The target is L-threonylcarbamoyladenylate synthase from Flavobacteriales, an enzyme involved in tRNA modification. Its site is a set of strands and their flanking loops, which a 73-residue minibinder meets mainly through its third and fourth helices. Every structure and binding effect here is computed, not measured.

Target sequence: MVLEIEKAIKTLEKGGVIIYPSDTIWALGCDATNQNAINKIYKIKNRNKSIPFICLMRDYKMIQKYASINKSIINILKKFKEPTTVVYDKAQNLKTYSDSIGIRIPKESFCNNLLNKFKKPIISTSANKSGDVFPIYFKDINSSILEQVDFTVNLRTNEKLDKASKIIRISKDNSIITLRS

Starting binder, our first working design: MKKINLDKLLNAKNDKEMEKEIKKQAKEFGAKLTDKEAEELRKHILKMAKDGPSKEEIVKEIYSLFLVNQNSL

Modelled complex:
Amino acid sequence: MVLEIEKAIKTLEKGGVIIYPSDTIWALGCDATNQNAINKIYKIKNRNKSIPFICLMRDYKMIQKYASINKSIINILKKFKEPTTVVYDKAQNLKTYSDSIGIRIPKESFCNNLLNKFKKPIISTSANKSGDVFPIYFKDINSSILEQVDFTVNLRTNEKLDKASKIIRISKDNSIITLRS
Amino acid sequence: MKKINLDKLLNAKNDKEMEKEIKKQAKEFGAKLTDKEAEELRKHILKMAKDGPSKEEIVKEIYSLFLVNQNSL
């Protein structure tokens, strides 16, 4: 755990791309404040740059720095027990986003420790080429992706990671819309 | 490149037909919505159309939500 976190942090700080296990599926990630690093992920995935990625953040205190959120809604959001991605109305203090932003607070040991030490938003997207099926097991990750990333986290490699997060949208009037159950 | 056709959504005969069109347009963007998800998105779109966002803002919102749904994470 500790050595993998240290290697991941060093890679993120240098503008590198990591493969890591999340609270949902295997993910590609980078420093979400670094547009050059984000562009590397778009190239690796062969993904249209107009399609934004989600971010992982540590907690609601961190989210409030980077997204417009009404404090009254936080107690409702804390009640979700399953991995949940929340689309907030407007990103702020994050030059790499200009509009709405999808954010998840991961409930998973590696991601939690990484975010606690890195203290910045981390990009998260599935570890597959655009249009392909996402990998359920670490061994299913396309070798061309493994060759292009700067560091691959060697944790949970025998586990089945096969369920995506719930997705909800928070509107300006604080209404909640479920986009994916 | 596919485009959101908001007029086709808003001109649907009824709620069920609007939900079918939502699922059809979502599928063209690679997003696969359940019936429940399409119902919730219909309600959201109709509320926006009533409450004053421009058509351009509504299209942008729908586009963003389809793209987020495509994210497998």

Problem: If N71V were made in helix 4 of the binder, would predicted binding suffer?

Solution: Yes, it would, so N71 stays. Its backbone hydrogen-bonds to the target's R180, whereas valine cannot be placed reliably. The contacts therefore leave the loss unexplained.

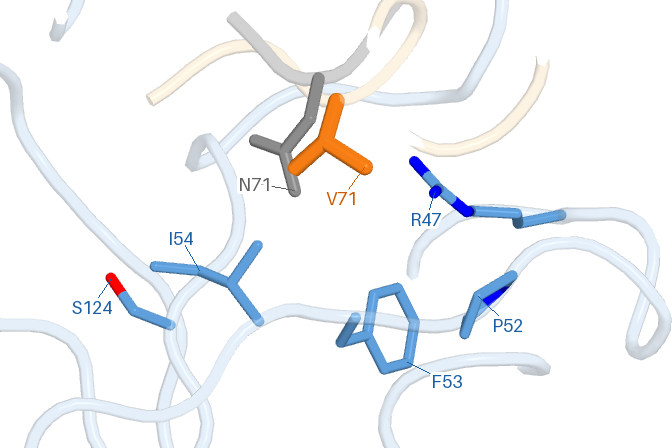
N71V near target R47, P52 and I54, with the old side chain gray, the new one orange and target residues blue. Each close-up shows one of several predicted models, with close polar atoms joined by dashes; the text follows the consensus of the predictions, so the two can differ.

Problem: Can you tell me whether L67G, in helix 4, makes a weaker predicted binder?

Solution: Not weaker; far stronger, in fact, and the working design takes G67. Leucine rests against the target's I51, while glycine only grazes R47, I51 and P52. The binder shifts, bringing its F29 against target N48 and I51 and its E37 into a salt bridge with target R180, at the cost of some earlier helix 3 contacts. Removing bulk probably permits a better seating.

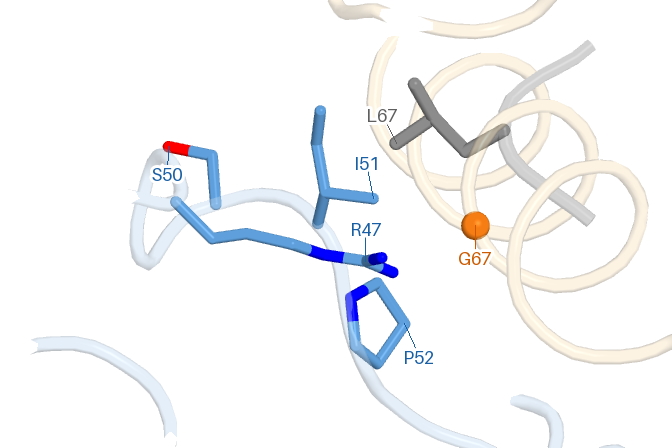
L67G beside target R47, S50, I51 and P52.

Problem: Is the F29T mutant, altered in helix 2, predicted to bind less well than the working design?

Solution: Yes, less well, so F29 remains. Phenylalanine covers the target's N48 and I51, but threonine reaches only I51. It seems too short to span this loop.

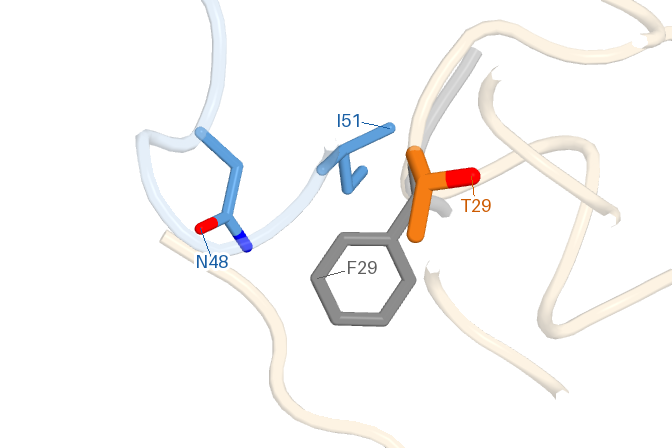
F29T beside target N48 and I51.

Problem: Do L65F and Q70L, both in helix 4, make a weaker predicted binder?

Solution: Yes, far weaker, and neither is kept. L65 touches target V87 and L179, while phenylalanine retains only L179. Leucine at 70 meets target R47 and I51 but loses glutamine's hydrogen bond to R47. A poorly fitting ring or the missing polar group could be responsible.

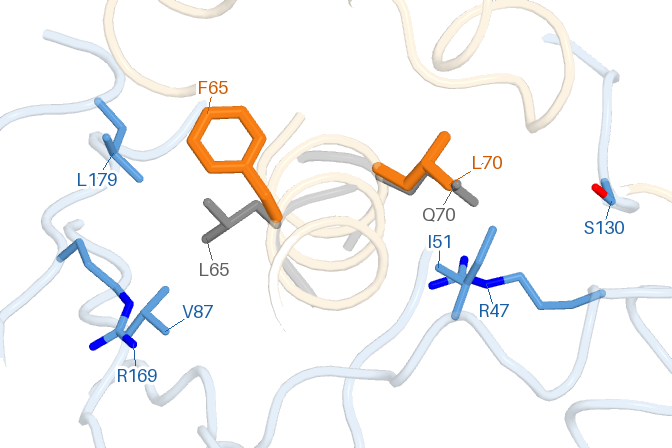
L65F and Q70L with target R47, I51, V87 and L179.

Problem: If N71D were made in helix 4, would modelled binding suffer?

Solution: No, it would improve greatly, and D71 joins the working design. In the current pose, N71 hydrogen-bonds to target R47, T125 and the P52 backbone. Aspartate still nestles among F53, I54 and T125 and bonds to T125, but now engages the I54 backbone and forms a salt bridge with R47. Matching that arginine's charge without adding bulk likely outweighs the loss of its hydrogen bond with the binder's Q70.

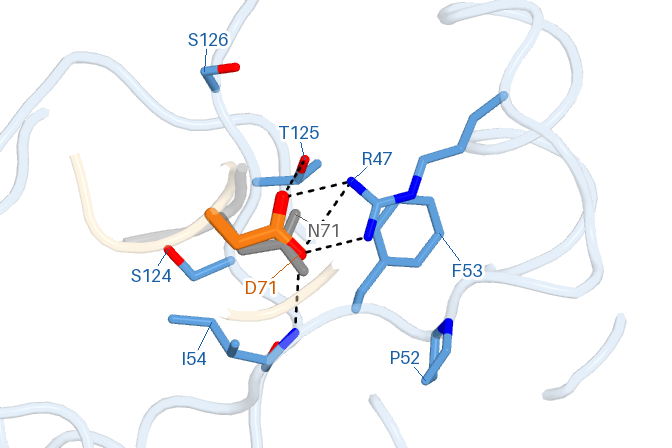
N71D among target R47, P52, F53, I54 and T125.

Problem: Would you say that E40D in helix 3, with L73F at the binder's tail, weakens predicted binding?

Solution: Yes, greatly, and both are dropped. The shorter acid at 40 leaves target L179 and just brushes I177 and T178. Phenylalanine at 73 keeps target I25 and F134, adds S126 and A164, and trades backbone bonding to T24 for S165. New contacts do not guarantee a gain, and we cannot tell which mutation does the harm.

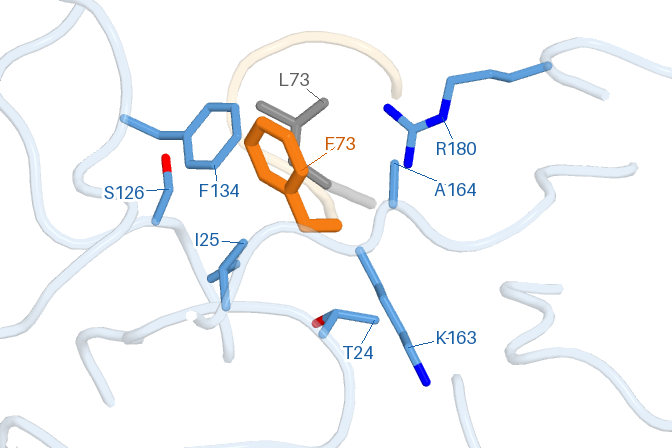
L73F among target T24, I25, S126, F134 and A164.

Problem: Is the mutant carrying D71S and L73Y expected to bind less well than the working design?

Solution: Yes, less well, so we leave it behind. Serine keeps the hydrogen bond to target T125 but loses the R47 salt bridge and the bond to the I54 backbone. Tyrosine holds target F134 while giving up T24 and I25. The lost charge is a plausible cause, though tyrosine may contribute.

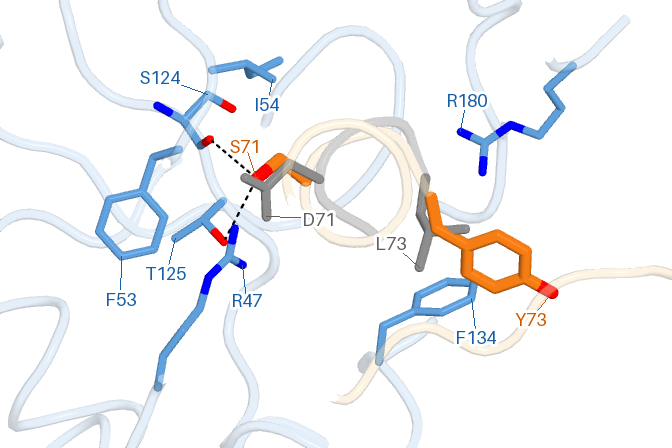
D71S and L73Y with target R47, I54, T125 and F134.

Problem: Do Y63F and S72D, in helix 4, make a weaker predicted binder?

Solution: Yes, far weaker, and neither goes forward. Without its hydroxyl, the ring at 63 moves from target S50 to I51. S72 bonds to target T85, S165 and R180, whereas aspartate turns toward R47, I54 and T125, the partners of the binder's D71. The pose shifts, perhaps because neighbouring acids compete for one site, but the mutations are not tested apart.

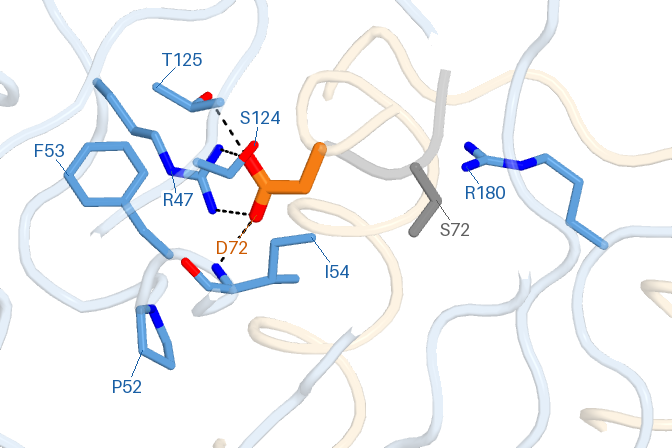
S72D among target R47, I54, T125 and R180.

Problem: If F29L were made in helix 2, along with L41I in helix 3, would computed binding suffer?

Solution: No, it would hold about steady, and the working design is unchanged. Leucine at 29 reaches target N48 and I51 as phenylalanine does, suggesting that a sizeable nonpolar group suffices. Either residue at 41 merely skims target L179.

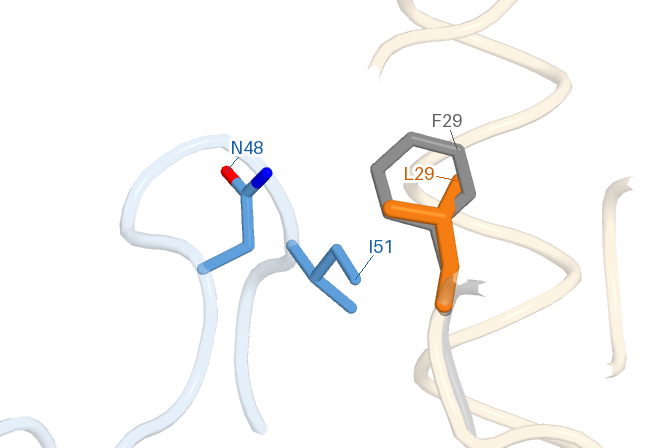
F29L beside target N48 and I51.

Problem: Can you tell me whether S64L in helix 4, with L73A at the tail, gives a weaker predicted binder?

Solution: Not weaker but stronger, and both enter the working design. Position 64 exchanges a hydrogen bond to target S100 for packing against P52 and S100. Alanine at 73 loses the backbone bond to target T24, keeps I25 and F134, and adds A164. The binder's S72 also gains a side-chain bond to target R180. Covering the nonpolar proline may help, as may a trimmer tail, but the credit belongs to the pair.

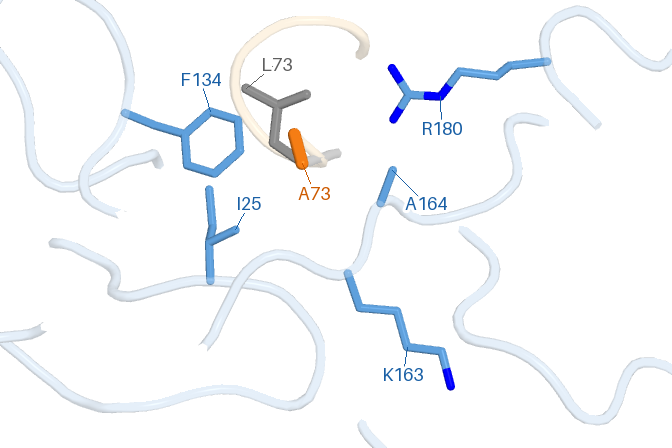
L73A among target I25, F134 and A164.

Problem: Is the S72H mutant, altered at the end of helix 4, predicted to bind less well than the working design?

Solution: Yes, far less well, so S72 stays. Serine bonds to target S165 and R180 through both side chain and backbone. Histidine instead goes to T24, I25 and F134, and the binder's A73 loses target I25 and A164. The ring seems too large for serine's place.

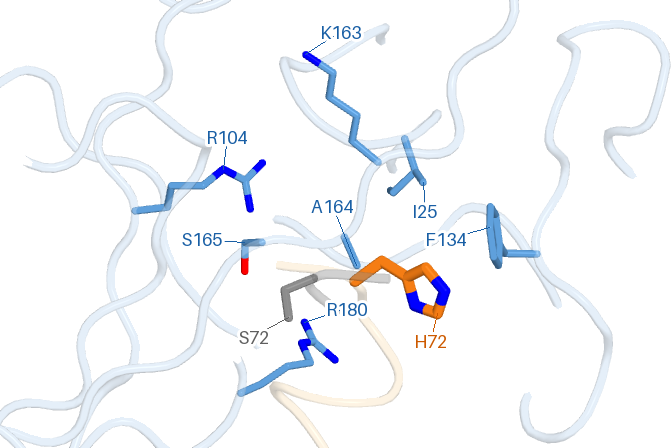
S72H with target I25, F134, S165 and R180.

Problem: Does S72T make a weaker predicted binder?

Solution: Yes, far weaker, and serine again remains. Threonine lies against target I54, T85 and I167, but of serine's hydrogen bonds it keeps only the backbone one to R180. Although it still has a hydroxyl, its extra methyl group probably spoils the bonding geometry.

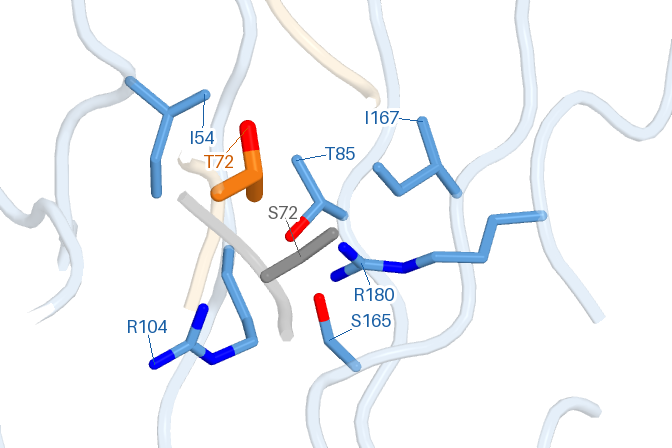
S72T with target I54, T85, S165, I167 and R180.

Problem: If Y63N were made in helix 4, would predicted binding suffer?

Solution: Yes, badly, so Y63 is retained. Tyrosine lies across target S50 and I51, while asparagine scarcely reaches I51. The binder shifts, and its E37 loses the salt bridge to target R180. The broad ring may help hold the whole pose.

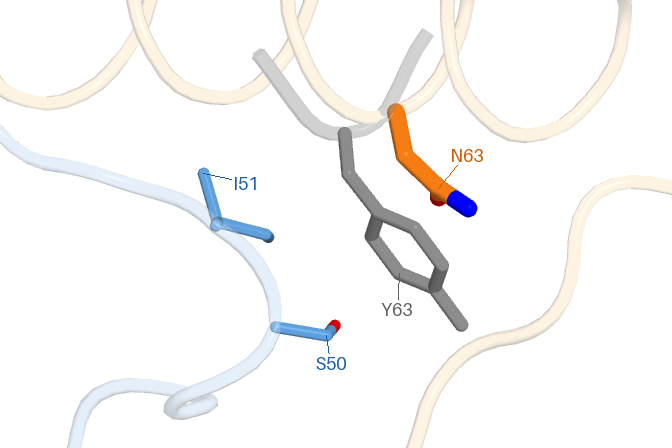
Y63N beside target S50 and I51.

Problem: Would you say that M1V at the binder's N-terminus, together with F29L, weakens predicted binding?

Solution: Not weaker, just about equivalent, and neither is adopted. M1 has no lasting target contact, and valine only grazes target N48. Leucine at 29 again preserves phenylalanine's contacts with N48 and I51.

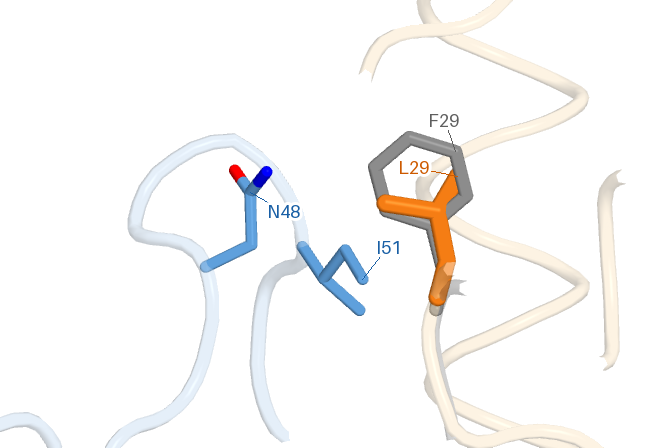
F29L with target N48 and I51.

Problem: Is the mutant with E40A in helix 3 and A73R at the tail expected to bind less well than the working design?

Solution: No, about as well, and we keep the working design. Alanine at 40 still touches target L179, so the acid appears dispensable. Arginine at 73 retains target F134 but leaves I25 and A164. The tail can apparently accommodate a long side chain, at least in this pairing.

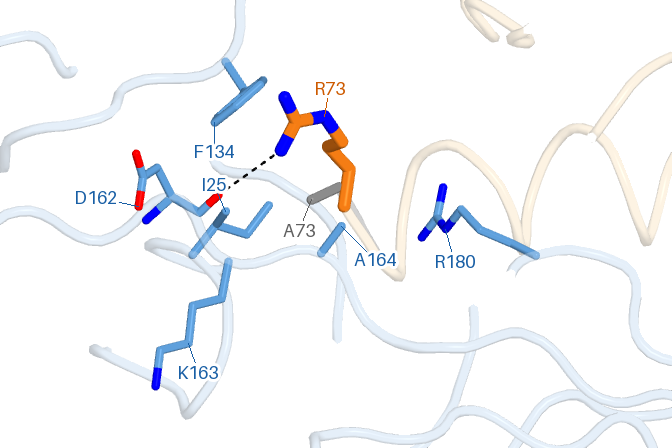
A73R near target I25, F134 and A164.

Problem: Does G30N, in the loop after helix 2, make a weaker predicted binder?

Solution: Yes, weaker, so G30 stays. Glycine hardly meets target S130 and G131, while asparagine bonds to the former and presses on the latter. However, binder F29, V68 and A73 lose target N48, V87 and A164, respectively. The local gain seems to cost fit elsewhere.

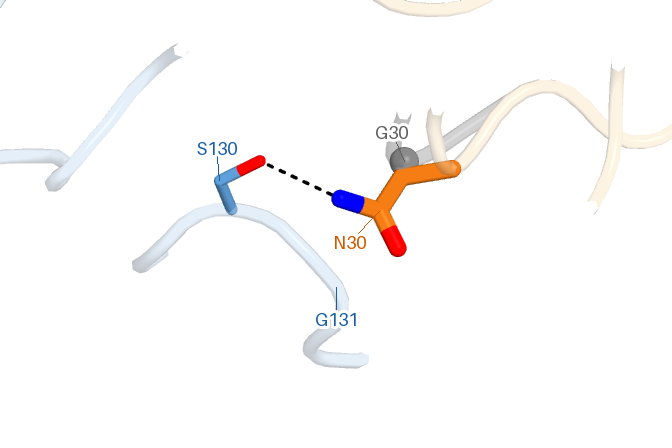
G30N beside target S130 and G131.

Problem: If N69Q were made in helix 4, would modelled binding suffer?

Solution: Yes, it would, and N69 is kept. Both amides make only glancing contact with target I167 and R180, so the contacts do not explain the difference.

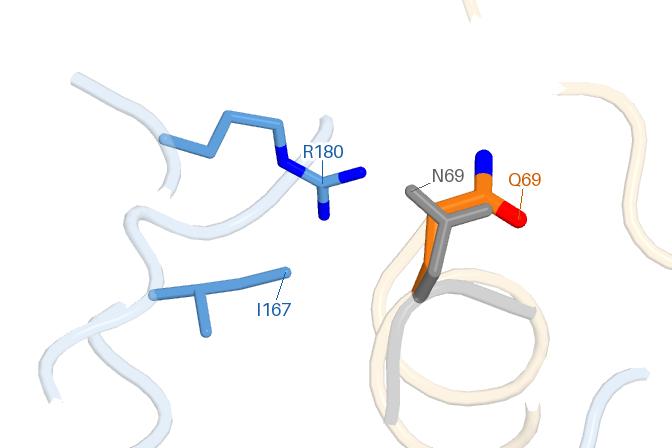
N69Q near target I167 and R180.

The best design overall carries S64L, L67G, N71D and L73A, and is predicted to bind far better than the start.

Its sequence: MKKINLDKLLNAKNDKEMEKEIKKQAKEFGAKLTDKEAEELRKHILKMAKDGPSKEEIVKEIYLLFGVNQDSA

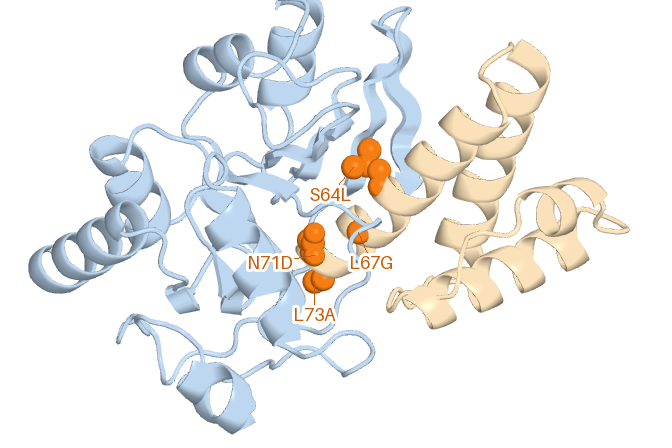
The final complex, with the target pale blue, the binder pale orange and side chains that differ from the start as orange spheres.

What, then, does this target want? The predictions favor an interface carried by the binder's helix 4: glycine rather than leucine at 67, aspartate at 71 facing target R47, and serine at 72 bonding to target S165 and R180. They also favor broad side chains against the target's N48 to I51 loop, with tyrosine at binder position 63 and phenylalanine or leucine at 29. Leucine at 64 and alanine at 73 are favored as a pair.

Around these, the binder's nonpolar L65 and V68 cover the target's strands, and its E37, K60 and E61 form salt bridges with target R180, D99 and R169, though no mutant isolates their value. Binder positions 1 and 41 appear tolerant.

The predictions disfavor larger residues at 72, small polar ones at 29 or 63, valine at 71, asparagine at 30 and glutamine at 69. Aromatic rings at 65 or 73 also call for caution, although they appear only alongside other mutations.